Scientist: The target is a Maritalea protein-N(Pi)-phosphohistidine--sugar phosphotransferase, possibly a single domain of it, and the binder is a nanobody, numbered sequentially along its chain.

Target: MEIAQILASKAIVPCAKVTCKRQLLQLAAERASEVVGLDAHQIFETLKEREQLGSTGLGDGIAIPHGKLKGLDGVHCILIRLEHGIEFEAVDDKPVDLAFVLLAPQGSGADHLKALSRIARLTRTPGLMERLRKMQSAEDIHEFLTREAEETNAA

Starting nanobody: QVQLQESGGGLVQAGGSLRLSCTASGRTQPFLGMGWFRQAPGKEREFVATVYLLLVSPDYADSVKGRFTISRDNAKNTVYLQMNSLKPEDTAVYYCAAGDDYEGYSEEDYDYWGQGTQVTVSS

Backbone model:
Amino acid sequence: MEIAQILASKAIVPCAKVTCKRQLLQLAAERASEVVGLDAHQIFETLKEREQLGSTGLGDGIAIPHGKLKGLDGVHCILIRLEHGIEFEAVDDKPVDLAFVLLAPQGSGADHLKALSRIARLTRTPGLMERLRKMQSAEDIHEFLTREAEETNAA
Amino acid sequence: QVQLQESGGGLVQAGGSLRLSCTASGRTQPFLGMGWFRQAPGKEREFVATVYLLLVSPDYADSVKGRFTISRDNAKNTVYLQMNSLKPEDTAVYYCAAGDDYEGYSEEDYDYWGQGTQVTVSS
């Protein structure tokens, strides 16, 4: 499962101003609601409940907030790049400025896990996220991720 | 270079307990999955338990559910296996495994392996 299959250009927020984890999850839920047509409050509660069990901040400014939803038609990713990093309780205690928010249908099983694995491997590819941080628009970011995912598909 | 080192194995009476630990060196980033496999003499290596960085619940083989508990300390890059109510059939070499894949039931899902630690459960 490649990231281009689950991350539409409209699901990319290339420059967001939030000040805390809660605001980030709220923004993610609002954008996801626009993308998938489900209730934003439902999406937010799902992301919050998962995050309360332990931070999804992987280090190096990256987080992968995630959750499962009733009524979702497939796996979806929302990408949010922040203007300034926020405290996220990440494993390396560094602020998070990139969030790959992953939403999956109830009972999706293997597809959900494959998407998490693929995103995590992509974000740990040397130099890749630093190049992403230099992109200007959602469309540029989307094209970049599509091309880089194909070039690093062995990962 | 990533290396995994198990410890905590030994000889124990049936009904007893042991705690295994495994520390990864050569990498500071936490692995997405860390787990335990075991191999009894003359048998294939089998899945025991795995715990994931971004997932809440660990997974266990049916034969150890309720008796074994896996946990991890991400700051130390260490995974633990608490083994209670041990039985002679738990006798095996226990291997620590780590990787960046969320499907961790097969050996192919892990990139790194330890040398193994012997657990022997006597009657």

Where is the site?

Colleague: It spans the target's helical stretch from Ala110 to Arg124, the region from Arg50 to His66, and Val91 in a nearby loop. All structures and outcomes here are model predictions, not experimental measurements.

Scientist: Is the first candidate, p.Leu54Ile in CDR2, a stronger binder?

Colleague: Yes, it is predicted to be stronger, and it becomes the current lead. Like leucine, isoleucine lies against the target's Thr56, Leu58 and Ile64, with a backbone hydrogen bond to Arg50. Elsewhere, binder Gln29 gains contact with target Arg124. The branch nearer the backbone may suit this largely nonpolar patch better.

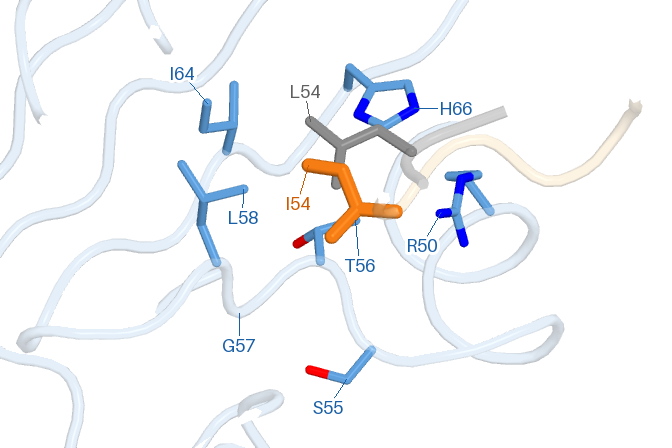
The p.Leu54Ile edit near target Thr56, Leu58 and Ile64, with the old side chain gray, the new one orange and target residues blue. Each close-up shows one of several predicted models, with close polar atoms joined by dashes; some don't hold up in repeat predictions, and the text doesn't count them.

Scientist: How would you describe the impact of p.Gln29Asp, in CDR1?

Colleague: Strongly negative, the predictions say. Glutamine rests against target Arg124, whereas aspartate puts a negative charge near target Asp60, and the two probably repel. CDR2 also loses contact with the target's Ile64 and Arg50.

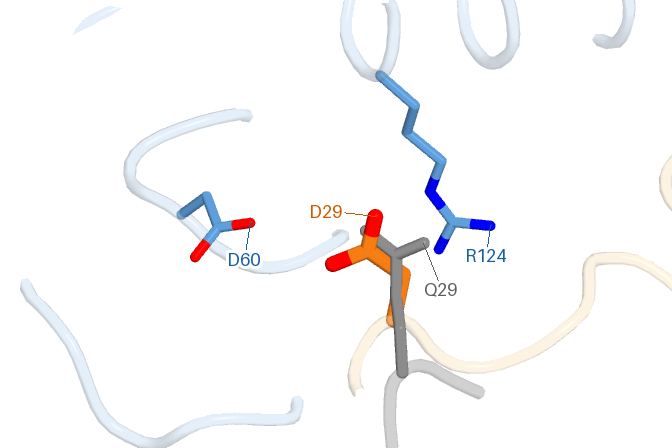
The p.Gln29Asp edit beside target Asp60 and Arg124.

Scientist: Is complex formation favoured or disfavoured by p.Glu103Pro, in CDR3?

Colleague: Heavily disfavoured in the model. Glutamate lies along target Lys114, but with proline no reliable binding arrangement emerges. Losing a long, acidic side chain beside a lysine may matter, as may proline's constraint on the backbone.

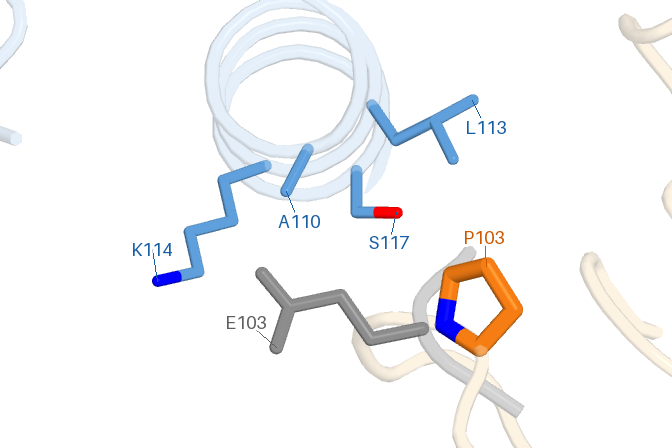
The p.Glu103Pro edit near target Leu113 and Lys114.

Scientist: Is p.Leu53Phe, in CDR2, expected to keep, gain or lose binding?

Colleague: It is expected to lose a great deal. The binder's Leu53 meets target Leu58, and with phenylalanine the complex becomes uncertain. Both are hydrophobic, so the ring's size or shape is the likely problem.

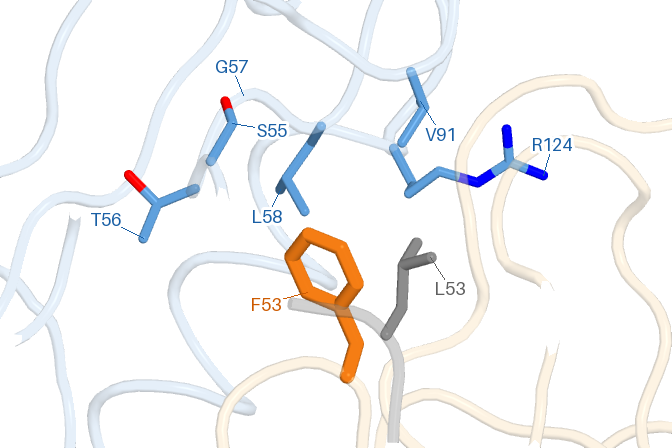
The p.Leu53Phe edit near target Leu58 and Val91.

Scientist: Should p.Gln29Phe be considered a downgrade from the current lead?

Colleague: Yes, a large predicted downgrade. Glutamine's contact with target Arg124 gives way to a complex the model cannot place convincingly. Considering aspartate too, I infer that a neutral, polar side chain suits this spot between the target's Asp60 and Arg124.

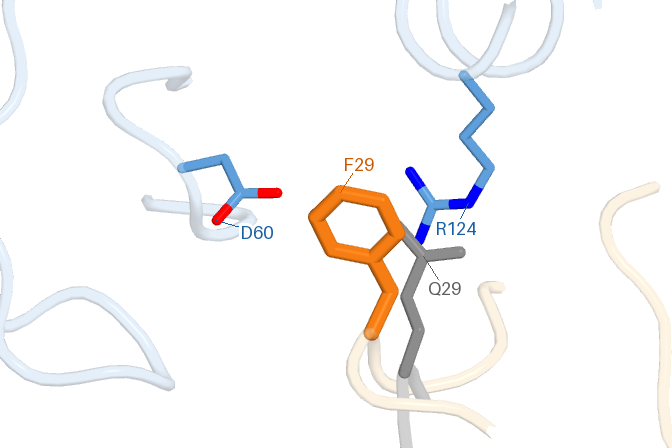
The p.Gln29Phe edit beside target Asp60 and Arg124.

Scientist: What is your verdict on p.Asp100Tyr in CDR3: help, hindrance or neither?

Colleague: A major hindrance, as modelled. Aspartate forms a salt bridge with target Arg124, and its backbone hydrogen-bonds to Arg121. Tyrosine yields no dependable complex, plausibly because it removes the charge that complements these arginines.

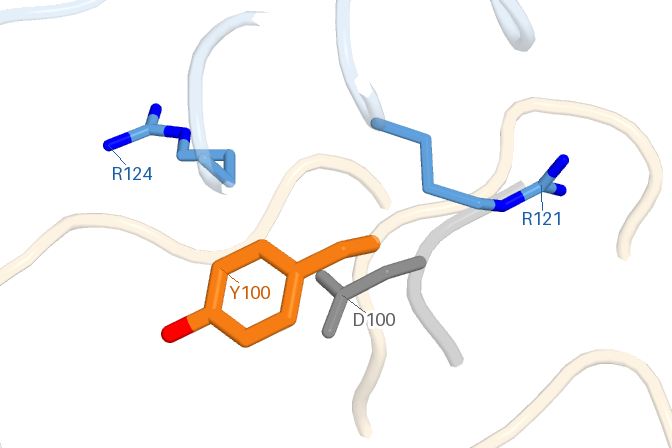
The p.Asp100Tyr edit facing target Arg121 and Arg124.

Scientist: Does p.Leu55Asp, in CDR2, make a stronger binder?

Colleague: No, a much weaker one is predicted. Leucine only brushes the target's Arg50, His66, Leu113 and Leu116, yet aspartate leaves the binding mode unresolved. A charge may be costly so close to those leucines.

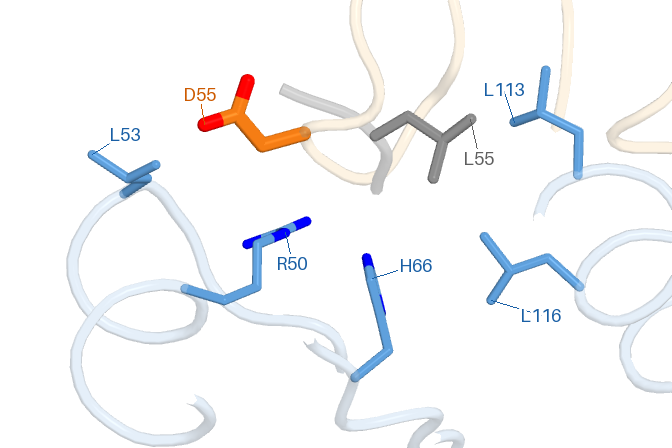
The p.Leu55Asp edit near target Arg50, His66, Leu113 and Leu116.

Scientist: And the impact of p.Leu55Phe?

Colleague: Very negative, by prediction. The same light contacts are replaced by no trustworthy arrangement, so hydrophobicity alone is not enough. Leucine may fit here in both size and character, though its sparse contacts hardly explain such sensitivity.

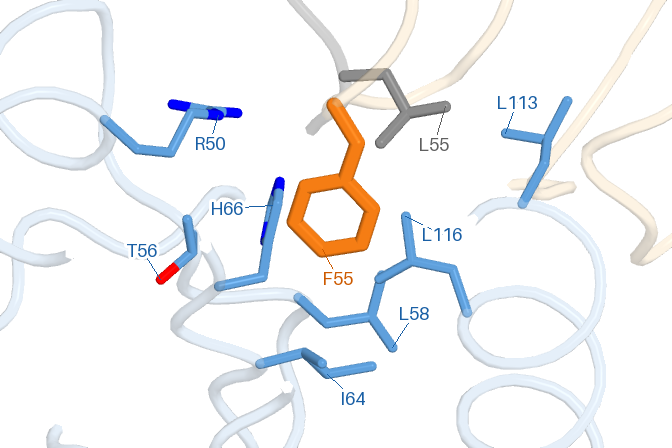
The p.Leu55Phe edit near target Ile64, His66, Leu113 and Leu116.

Scientist: Does p.Glu103Thr favour or disfavour the complex?

Colleague: The model disfavours it sharply. Glutamate's contact with target Lys114 again gives way to an uncertain complex. Since threonine lacks proline's ring, the missing reach or charge is the simpler explanation for both results.

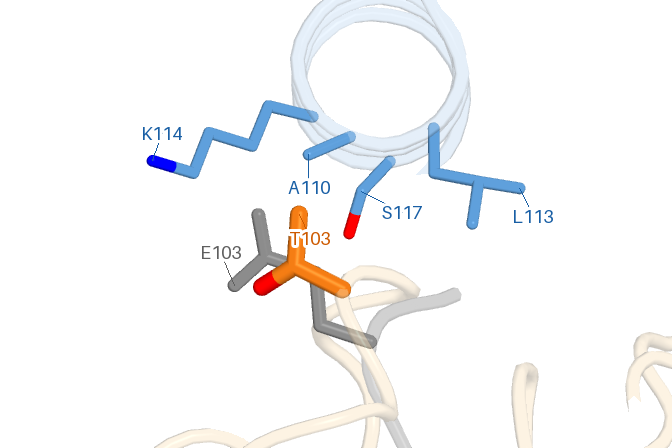
The p.Glu103Thr edit near target Leu113 and Lys114.

Scientist: Would p.Ile54Arg together with p.Leu55Gly keep, gain or lose binding?

Colleague: A large loss is expected, with no convincing placement on the target. Arginine brings a charge where isoleucine meets the target's Thr56, Leu58 and Ile64, while glycine removes the neighbouring leucine's side chain and loosens the backbone. Either could be responsible.

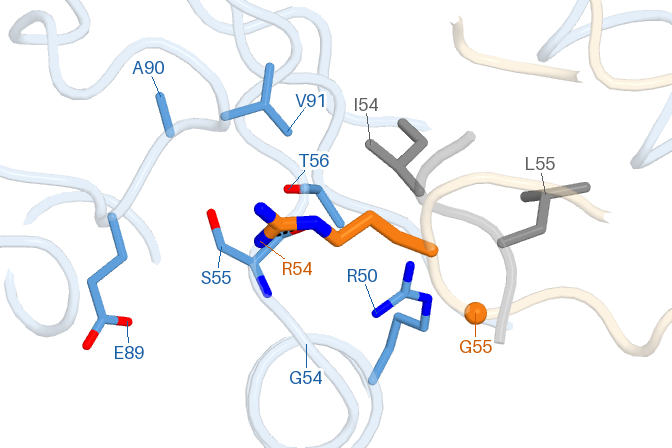
The p.Ile54Arg and p.Leu55Gly edits near target Arg50, Ser55 and Thr56.

Scientist: Is the CDR1 pair p.Phe31Tyr and p.Leu32Phe a downgrade?

Colleague: Yes, a steep one in the predictions. Position 31 grazes target Arg124 with either ring. Leu32 sits against the target's Ala120 and Arg124, while phenylalanine reaches Leu116, Ser117 and Ala120. Binder Tyr52 gains target Leu113, but binder Val56 loses target Arg50 and binder Tyr102 loses target Leu116. The new ring may crowd its neighbours, though this candidate cannot separate the edits.

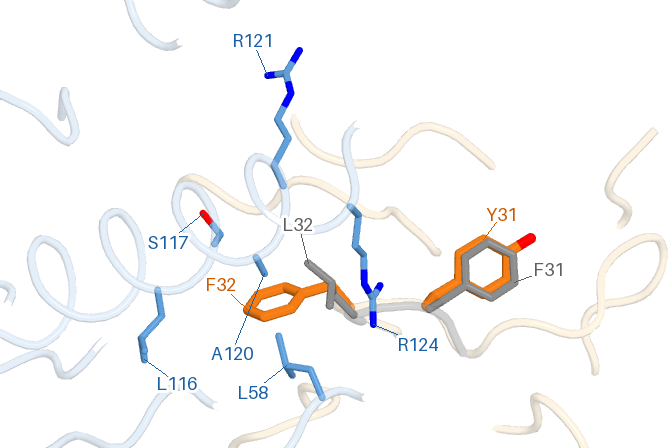
The p.Phe31Tyr and p.Leu32Phe edits near target Leu116, Ala120 and Arg124.

Scientist: Do p.Leu32Pro and p.Asp101Gly together help or hinder?

Colleague: They are a predicted hindrance. Proline gives up leucine's contact with target Arg124 and only skims Ala120. Glycine drops aspartate's hydrogen bond to target Ser117, and binder Tyr102 stops resting on that serine. Binder Asp111 gains a salt bridge to target Arg121, apparently too little to compensate. Neither edit can be blamed alone.

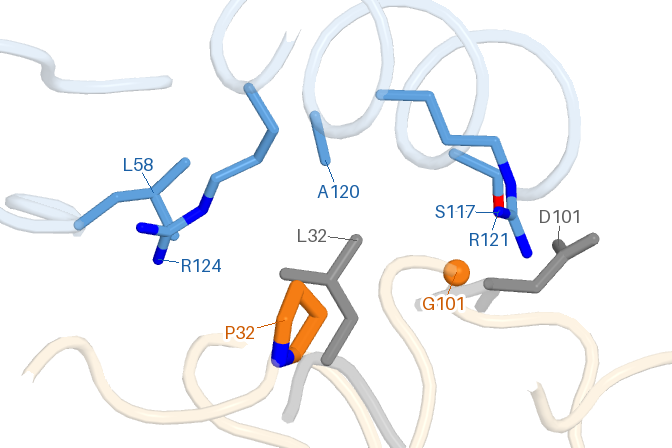
The p.Leu32Pro and p.Asp101Gly edits near target Ser117, Ala120 and Arg121.

Scientist: Is p.Phe31Tyr by itself a stronger binder?

Colleague: No, it is predicted to be weaker. Phenylalanine lightly touches target Arg124, and tyrosine keeps no consistent contact. So small a change does not really explain the result.

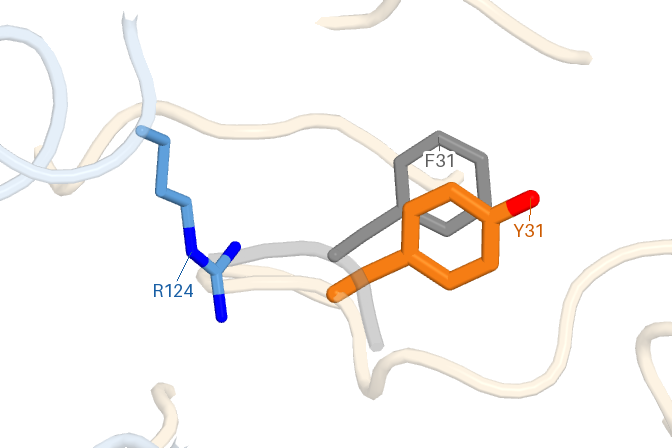
The p.Phe31Tyr edit near target Arg124.

Scientist: What impact does p.Asp100His with p.Asp101Tyr have?

Colleague: A severely negative one, as computed. The aspartates supply the salt bridge to target Arg124 and the hydrogen bond to Ser117, and without them no credible complex appears. Stripping acids from beside the target's arginines is a likely cause, though each edit's share is unknown.

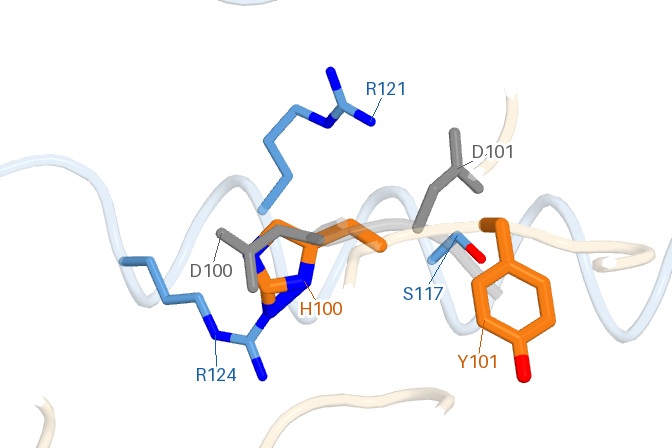
The p.Asp100His and p.Asp101Tyr edits near target Ser117, Arg121 and Arg124.

Scientist: Is the complex favoured or disfavoured by p.Leu32Phe alone?

Colleague: Greatly disfavoured, the model suggests. Leucine's fit against the target's Ala120 and Arg124 gives way to no settled arrangement. This edit is therefore enough for a large setback without p.Phe31Tyr, perhaps because the ring is too bulky.

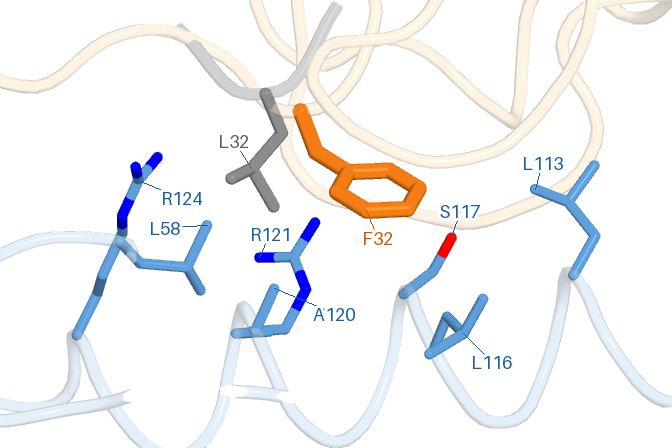
The p.Leu32Phe edit near target Leu116, Ala120 and Arg124.

Scientist: Should p.Tyr102Phe, in CDR3, keep, gain or lose binding?

Colleague: It is predicted to gain, and it becomes the current lead. The ring stays against the target's Leu116 and Ser117, keeps its backbone hydrogen bond to Ser117, and now also meets Ala120. Without the hydroxyl, it presumably settles better onto this mostly nonpolar stretch of helix.

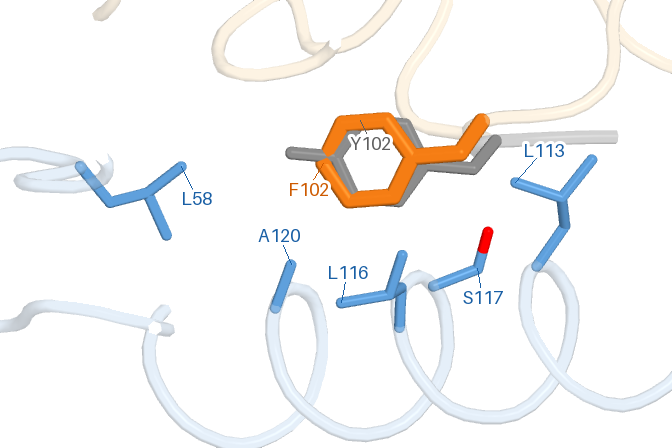
The p.Tyr102Phe edit near target Leu116, Ser117 and Ala120.

Scientist: Is p.Pro30Leu combined with p.Phe102Tyr a downgrade?

Colleague: Yes, a large computed downgrade. Leucine keeps proline's backbone hydrogen bond to target Arg124 and adds contact with Val91, while binder Gln29 hydrogen-bonds to target Asp60. Tyrosine, however, loses target Ala120. That reversal undoes the previous gain, and losing proline's stiffness in CDR1 may cost more, though that edit is not isolated.

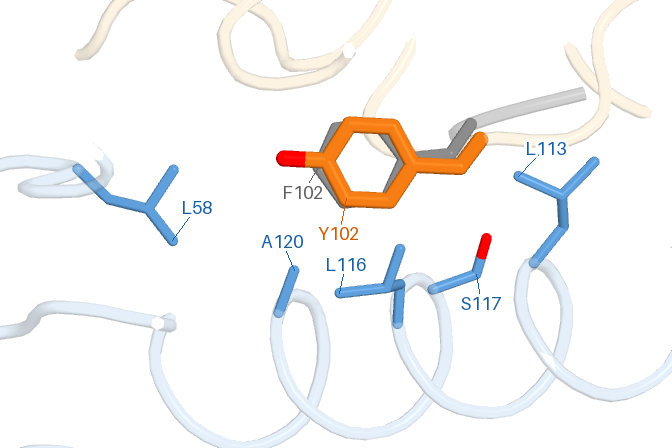
The p.Phe102Tyr edit near target Leu116, Ser117 and Ala120.

Scientist: What is your verdict on p.Asp100Glu with p.Tyr105Leu, both in CDR3?

Colleague: A predicted help, and the pair is carried forward. Glutamate preserves the salt bridge to target Arg124 and the backbone hydrogen bond to Arg121. Position 105 has no lasting target contact before or after. The longer acid might reach more comfortably, or leucine might alter the loop, but the contacts do not say which matters.

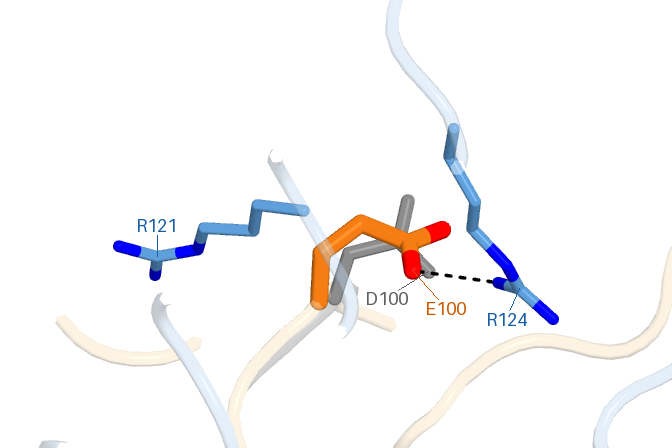
The p.Asp100Glu edit facing target Arg121 and Arg124.

Scientist: Which design comes out best overall?

Colleague: The one carrying p.Leu54Ile, p.Asp100Glu, p.Tyr102Phe and p.Tyr105Leu. It is predicted to bind far better than the starting nanobody, and its interface is modelled with confidence.

Final nanobody: QVQLQESGGGLVQAGGSLRLSCTASGRTQPFLGMGWFRQAPGKEREFVATVYLILVSPDYADSVKGRFTISRDNAKNTVYLQMNSLKPEDTAVYYCAAGEDFEGLSEEDYDYWGQGTQVTVSS

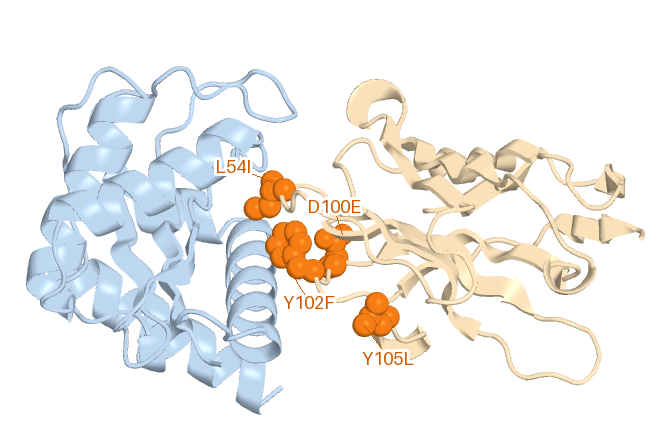
The whole final complex, with the target pale blue, the binder pale orange and side chains that differ from the start as orange spheres.

Scientist: So what does this target want from a binder?

Colleague: The predictions favor acids facing its arginines. Binder Glu100 pairs with target Arg124, and binder Asp101 with target Arg121. Glutamate is also preferred at binder position 103, which ends up against target Leu113.

They favor well-fitted hydrophobic side chains elsewhere: binder Phe102 on the target's Leu116, Ser117 and Ala120; binder Leu32 on target Ala120 and Arg124; binder Leu53 on target Leu58 and Val91; and binder Ile54 on target Thr56, Leu58 and Ile64. Neutral, polar Gln29 suits the space by the target's Asp60 and Arg124, and the binder's Pro30, Phe31 and Leu55 look worth keeping.

On the binder, the predictions argue against phenylalanine at 29, 32, 53 or 55, aspartate at 29 or 55, tyrosine at 31 or 102, and giving up the acids at 100 or 103.